# Mutational analysis of a minibinder against an Oculatella TIR domain protein

The target was a Toll/interleukin-1 receptor (TIR) domain-containing protein from Oculatella sp. FACHB-28, possibly a single domain of it. Its site was largely helical, with adjoining loops and strand residues, and mixed hydrophobic side chains with histidines and charged groups.

Target sequence: MFVASAPHLDSSTDGTDQDVFISYSRADKTFVKSLYEKLSATGRGAWVDWEDIPITAEWWREIEAGIESTNTFVFIISPASVQSKVCRQEIDHAVFNHKRLLPIVWREGFEQEQVHPALRRHNWLFFRESDDSDQALQSLINVSSG

Starting 73-residue minibinder: QRYRRYSDWSPEAQAKSDAAYRRYRELLERPLSEADRAEAERILDAHYELQQRIDDGADPDEALRELAELLRQ

Folding the sequences together gives this model.
């Protein structure tokens, strides 16, 4: 079911605290919607670019502002996301804006060399089908709180 | 943790980080040799290490001095 667009453009993203920015490939959107709902249920805000936004030069500036306005940058690792140039650009921006990086493995099937170098030095959280999703969510909450 | 956010850093620390970002972007805008790829990755790794120190309370100006040396300037 299509969920109404996230509040990342027309709601509390314009100066309100968003705890995390979520960078992901379109192929992983269903997982991201579930993660977003779980984060919201715990009182945490997330900045997410849902695919209904027109792509323009101003679109990229809004992505930059979204990354800059959050403290934690969450990257969803999957075979699709490690090949995405847009995701690469978002990770680069987060690194050089000194955001806390939090890699989350959603689906395996990627080569280690495809993963952005900055992410290889982090402990990865795992939300695979065999993982305890409640434990993984709690770890995410703990890390993003500092 | 007053030094965690880039916007809270001194203008000098921000400028050093911005210089590293510009160098990294330059390396990506050209066809990469193995040496250029290695340099870009070293910049990223050094930046991550120094960010961890800043998050732990280190002075951004001191931490970013090391990064400026990696820019060879």
């Amino acid at each position: 079911m299509f969920v109404a667009s996230a509040p990342h453009l027309d709601s509390s993203t314009d100066g309100t605290d968003q705890d995390v920015f979520i960078s992901y490939s379109r192929a992983d959107k269903t997982f991201v919607k579930s993660l977003y709902e779980k984060l919201s249920a715990t009182g945490r805000g997330a900045w997410v670019d849902w695919e209904d936004i027109p792509i323009t030069a101003e679109w990229w500036r809004e992505i930059e502002a979204g990354i800059e306005s959050t403290n934690t940058f969450v990257f969803i690792i999957s075979p699709a996301s490690v090949q995405s140039k847009v995701c690469r650009q978002e990770i680069d921006h987060a690194v050089f804006n000194h955001k806390r990086l939090l890699p989350i493995v959603w689906r395996e099937g990627f080569e280690q060399e495809q993963v952005h170098p900055a992410l290889r030095r982090h402990n990865w959280l795992f939300f695979r089908e065999s993982d305890d999703s409640d434990q993984a969510l709690q770890s995410l909450i703990n890390v993003s709180s500092g | 943790q007053r030094y965690r956010r880039y916007s809270d850093w001194s203008p000098e620390a921000q400028a050093k980080s911005d210089a590293a970002y510009r160098r990294y972007r330059e390396l990506l805008e050209r066809p990469l040799s193995e040496a250029d790829r290695a340099e870009a990755e070293r910049i990223l790794d050094a930046h991550y290490e120094l960010q961890q120190r800043i998050d732990d309370g280190a002075d951004p100006d001191e931490a970013l001095r090391e990064l400026a040396e990696l820019l060879r300037q």

All structures and binding effects were model predictions, and experiments might show otherwise. Each step mutated the best binder so far, called the reference.

## The two interface helices

In step 1, p.Tyr24Phe in helix 1 was predicted to impair binding. The tyrosine had hydrogen-bonded to target Arg88 and Asp92 and rested against Asp92 and Phe96. Losing its hydroxyl was a plausible cause, although the variant could not be placed reliably.

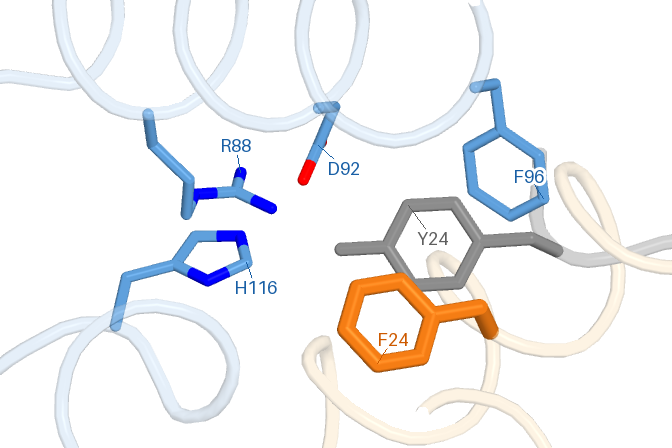
Binder p.Tyr24Phe (old side chain gray, new orange) with target Arg88, Asp92 and Phe96 (blue). Each close-up shows one of several predicted models, with close polar atoms joined by dashes; the text counts only contacts that most of the models share.

In step 2, p.Tyr48Ile in helix 2 greatly increased predicted affinity and became the reference. Tyrosine had lain against target Arg121 and His122, whereas isoleucine met Pro117, Ala118 and Arg121, suggesting that a compact aliphatic group suited this patch. The binder shifted, its Arg25 gaining a salt bridge to target Glu64 and its His47 losing packing against target His98.

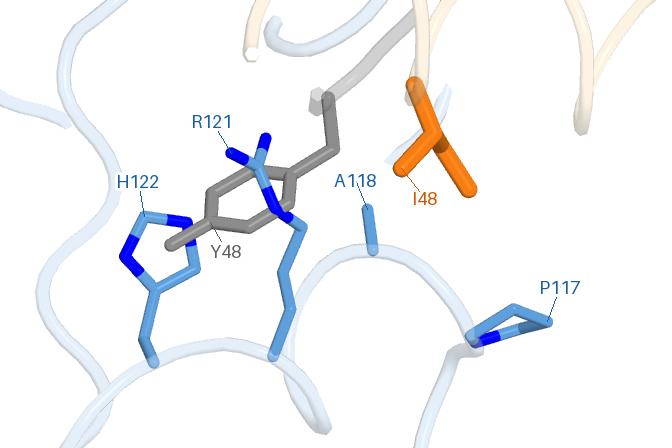
Binder p.Tyr48Ile with target Pro117, Ala118, Arg121 and His122.

## The N-terminal loop and the helical face

Step 3 combined p.Tyr6Trp in the loop with p.Leu44Phe in helix 2 and ranked far lower. Binder Tyr6 had contacted target His98, and binder Leu44 target Phe96 and His116. Either larger side chain might have crowded the interface, but no dependable structure emerged to show it.

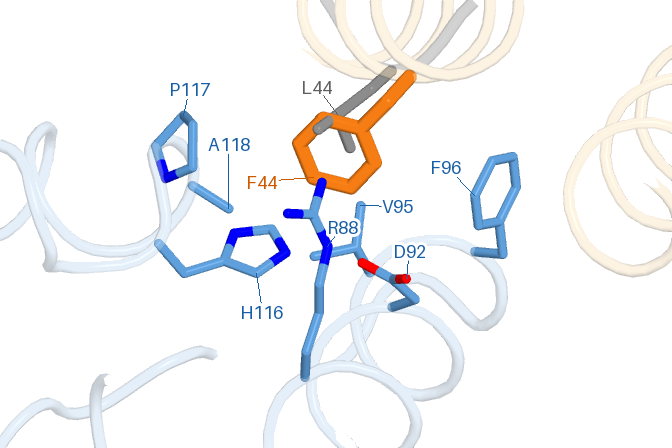
Binder p.Leu44Phe with target Val95, Phe96, His116 and Pro117.

In step 4, p.Trp9Leu in the loop and p.Tyr21Met in helix 1 made the design much less likely to bind, by the model. Leucine only grazed target His98, where tryptophan had packed. Methionine still met target Phe96 but lost the tyrosine's hydrogen bond and packing with His93. New contacts from binder Tyr3, Ser17 and Arg25 apparently did not compensate.

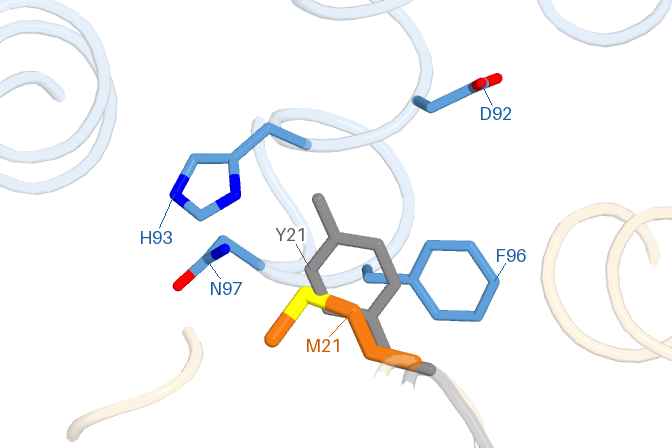
Binder p.Tyr21Met with target Asp92, His93 and Phe96.

Step 5 introduced p.Arg5Phe, p.Leu44Phe and p.Leu50Gly, which were predicted to diminish binding sharply. Binder Arg5 and Leu50 had only brushed the target, and the variant's placement was uncertain. Crowding near target Phe96 and His116, or destabilization of helix 2 by glycine, could have contributed.

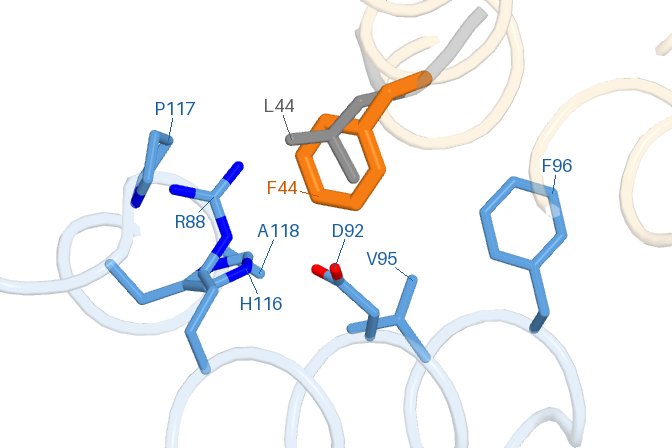
Binder p.Leu44Phe with target Phe96, His116 and their neighbors.

In step 6, p.Arg2Asp, p.Arg5Phe and p.Arg25Tyr together ranked lower. Binder position 2 had no lasting contact either way, while Phe5 gained packing against target Asn71. In helix 1, position 25 exchanged its salt bridge to target Glu64 for contact with target Ala4, possibly a poor trade.

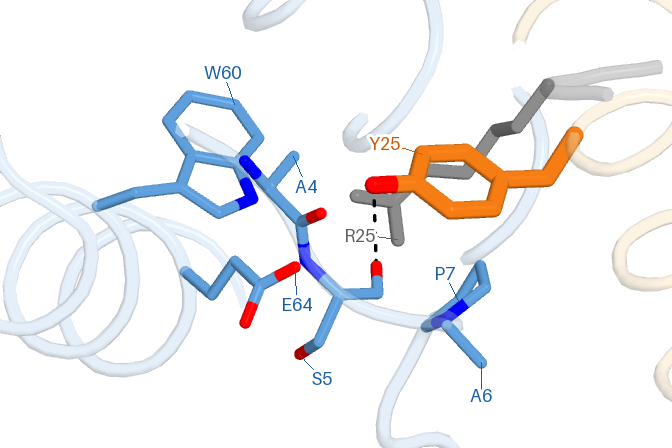
Binder p.Arg25Tyr with target Ala4, Trp60 and Glu64.

## Polar and hydrophobic contacts along the helices

With p.Gln51Tyr in helix 2, step 7 decreased predicted affinity. Glutamine had hydrogen-bonded to target His98, whereas tyrosine lay across target Val95, Phe96 and His98 and bonded to the Phe96 backbone. The binder moved, so its Tyr6 and Ser17 lost contacts with that histidine while its Arg4, Ile54 and Asp55 gained them. The bulky ring may have forced a less favorable fit.

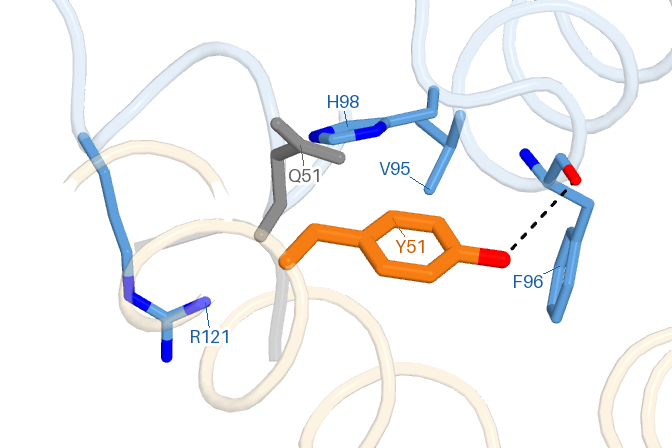
Binder p.Gln51Tyr with target Val95, Phe96 and His98.

In step 8, p.Arg25Glu was predicted to impair binding. The salt bridge to target Glu64 disappeared, and glutamate found no stable partner. As in step 6, the result suggested that a positive charge was useful opposite this acidic residue.

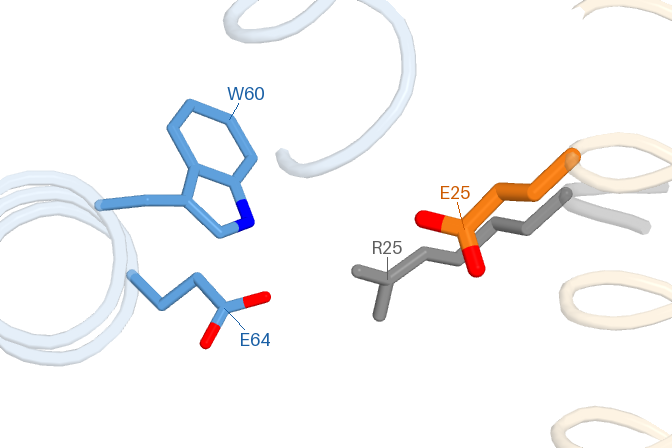
Binder p.Arg25Glu with target Trp60 and Glu64.

Step 9, comprising p.Arg2Glu, p.Arg5Ser and p.Tyr24Phe, ranked lower. Neither new loop residue engaged the target consistently. Phenylalanine preserved packing against target Asp92 and Phe96 but could not hydrogen-bond to Asp92, again pointing to the tyrosine hydroxyl, though the loop mutations may also have mattered.

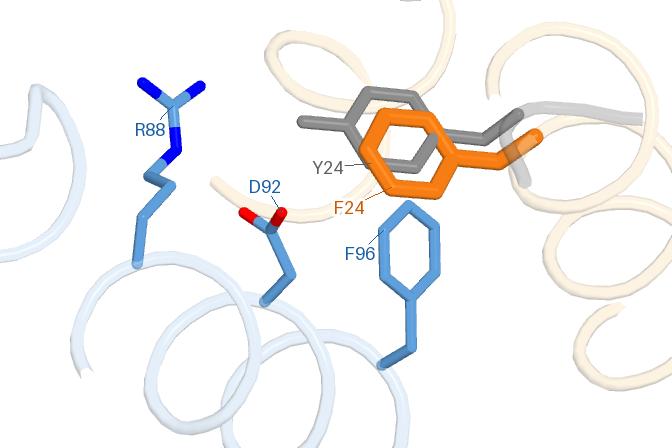
Binder p.Tyr24Phe with target Arg88, Asp92 and Phe96.

In step 10, p.Leu44Val greatly decreased predicted affinity. Leucine had spanned target Phe96 and His116, but valine reached only Phe96, while binder His47 and Leu50 gained packing against target His98. Valine's shorter reach, and perhaps its lower helix propensity, could explain so large an effect from one carbon.

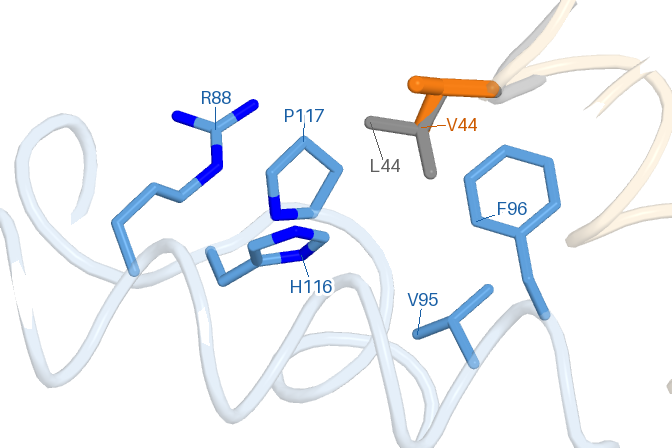
Binder p.Leu44Val with target Phe96 and His116.

## Around the target's His98 loop

In step 11, p.Tyr6Lys and p.Trp9Phe were predicted to improve binding, and both entered the reference. Lysine lay against target Asn97 instead of His98, while phenylalanine kept an aromatic ring on His98. Binder Arg4 gained contacts with target Asn71, Lys99 and Arg100, whereas binder Ser17 and Gln51 lost their hydrogen bonds to target His98. The loop may have settled better, but neither mutation was tested alone.

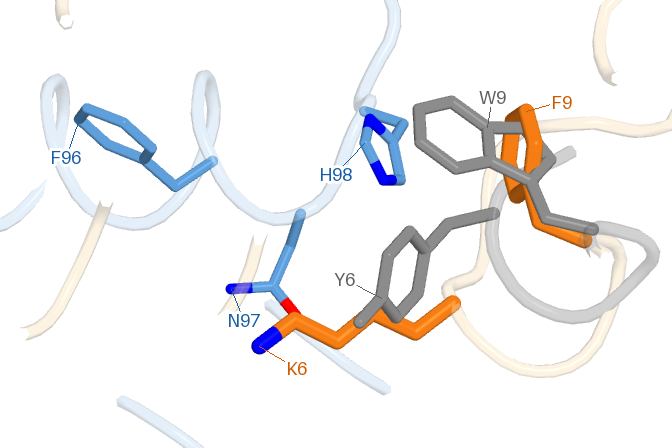
Binder p.Tyr6Lys and p.Trp9Phe with target Phe96, Asn97 and His98.

Step 12 added p.Glu26Ala, p.Ala46Leu and p.Gln51Asn, ranked higher and became the reference. Binder positions 26 and 46 had no persistent target contact before or after. Glutamine had by then been contacting target Leu101 and the Lys99 backbone; the shorter asparagine hydrogen-bonded to target His98 and the Val95 backbone. Binder Arg5 lost a hydrogen bond to target Asn71. The amide's new fit was a plausible explanation, although the other mutations could have acted through the binder's fold.

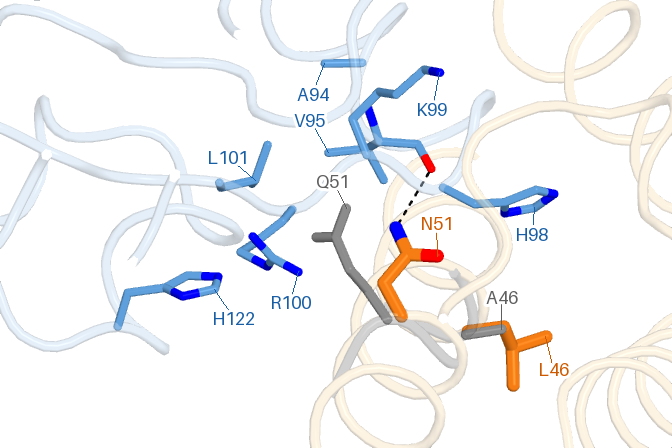
Binder p.Gln51Asn and p.Ala46Leu with target Val95, His98, Lys99 and Leu101.

## Around target Phe96 and Pro117

In step 13, p.Gln14Asn, p.Tyr24Leu and p.Ile48Trp left the design far less likely to bind, by the model. Binder position 14 kept its hydrogen bond to target His98, but leucine lost all the tyrosine's contacts. Tryptophan engaged target Arg121, including its backbone, and gave up Pro117 and Ala118. The binder shifted, separating its Tyr21 from target His93 and its Ile43 from target Phe96. New packing by binder Tyr21 and Leu44 seemed insufficient to offset these losses.

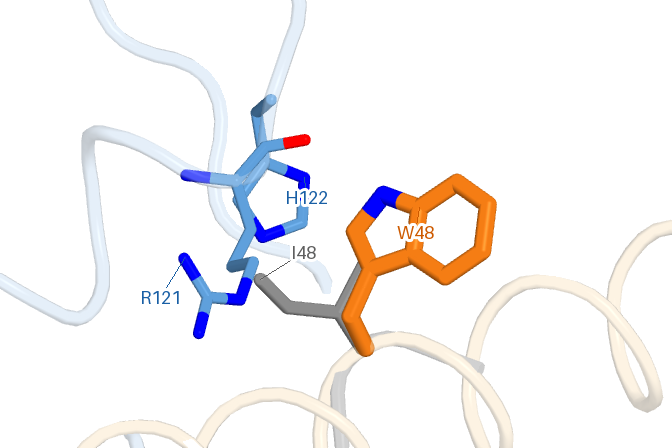
Binder p.Ile48Trp with target Arg121 and His122, the old binder superposed on the new pose.

Step 14 combined p.Lys6Arg, p.Leu44Asn and p.Asp55His and ranked much lower. Asparagine hydrogen-bonded to target Asp92 in place of leucine's packing against Phe96 and His116. Binder position 6 kept only glancing contacts, position 55 lost its marginal ones, and Arg4 lost contacts as the binder moved. Placing a polar group at a hydrophobic position was a likely contributor.

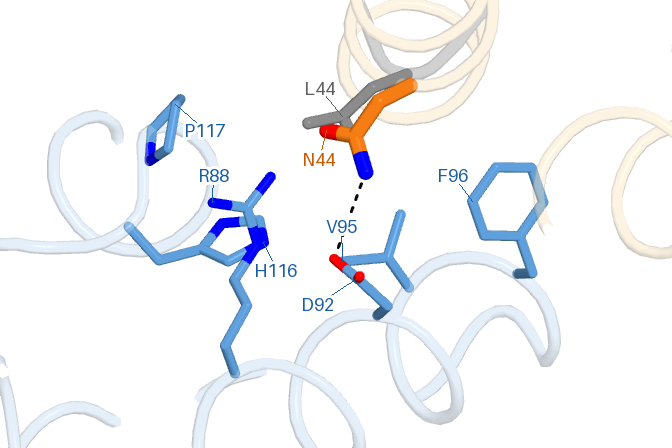
Binder p.Leu44Asn with target Asp92, Phe96 and His116.

In step 15, p.Lys6Met, p.Tyr24Arg and p.Leu44Phe were predicted to impair binding severely. No reliable pose was obtained, so the cause remained unresolved. The mutations replaced two side chains that had met target Phe96, and may have brought a positive charge near target Arg88.

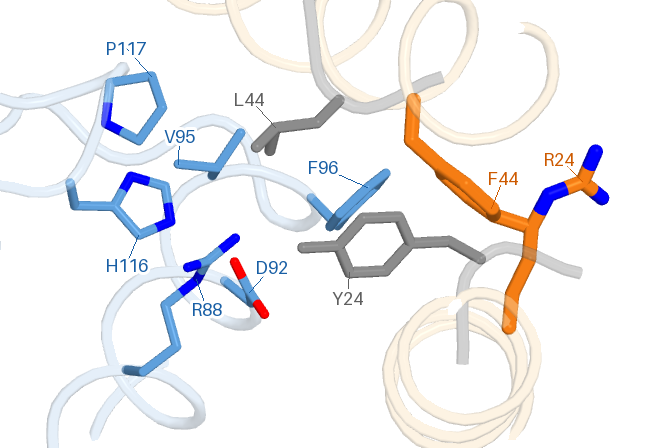
Binder p.Leu44Phe and p.Tyr24Arg, superposed on the earlier pose, with target Arg88, Asp92, Phe96 and His116.

## Near target Arg100 and Arg121

In step 16, p.Arg2Asp and p.Glu49Asp left predicted affinity about unchanged and were not retained. Binder Asp2 replaced a like-charge approach to target Arg100 with a salt bridge, while Asp49 preserved the bridge to target Arg121. The new pair may have been too solvent-exposed to matter, or the two effects may have cancelled.

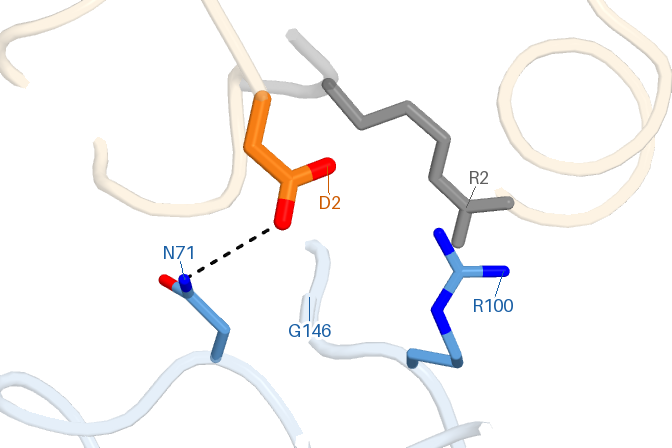
Binder p.Arg2Asp with target Asn71 and Arg100.

In step 17, p.Arg2Val ranked about level with the reference, which was kept. Valine removed the positive charge near target Arg100 and scarcely touched it. Binder Leu44 gained packing against target Val95, and binder Arg5 lost packing against target Ser69. Any repulsion at binder position 2 thus appeared to cost little.

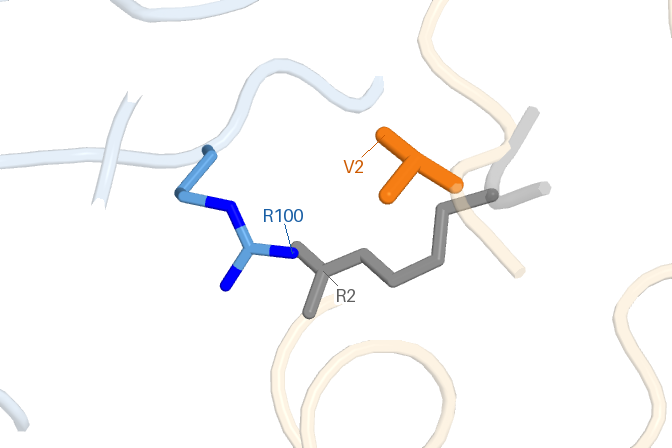
Binder p.Arg2Val with target Arg100.

## The whole interface

The best design came from step 12 and carried p.Tyr6Lys, p.Trp9Phe, p.Glu26Ala, p.Ala46Leu, p.Tyr48Ile and p.Gln51Asn. It ranked far higher than the start, with a confidently predicted interface.

Final sequence: QRYRRKSDFSPEAQAKSDAAYRRYRALLERPLSEADRAEAERILDLHIELNQRIDDGADPDEALRELAELLRQ

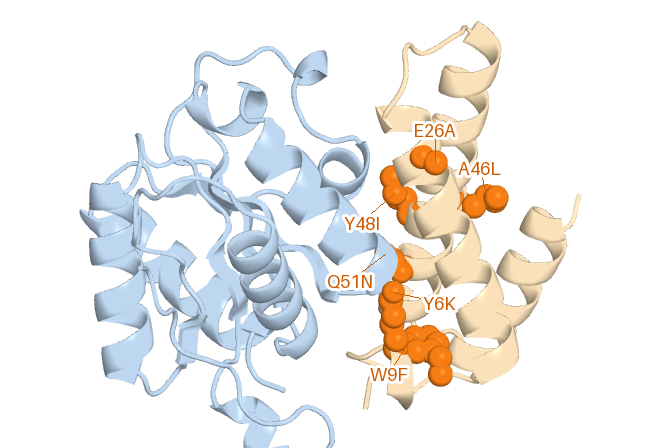
The final complex, with the target pale blue, the binder pale orange and side chains differing from the start as orange spheres.

The predictions favored aliphatic side chains of the right size on binder helix 2: Leu44 spanning target Phe96 and His116, and Ile48 against target Pro117, Ala118 and Arg121. On helix 1, they favored tyrosines that combined packing against target Phe96 with hydrogen bonds, from Tyr24 to target Arg88 and Asp92 and, less certainly, from Tyr21 to target His93. Binder Arg25 was preferred near target Glu64. Around target Asn97 and His98, binder Lys6, an aromatic Phe9 and the short amide of Asn51 were supported only in combinations.

The predictions argued against shortening binder Leu44, removing the Tyr24 hydroxyl, reversing the Arg25 charge or placing large rings at positions 48 and 51. Aromatic or polar replacements at binder position 44 also fared poorly, though always alongside other mutations. Adjusting the charge at binder position 2 offered no evident gain, and extra contacts elsewhere did not rescue designs that had lost the central packing.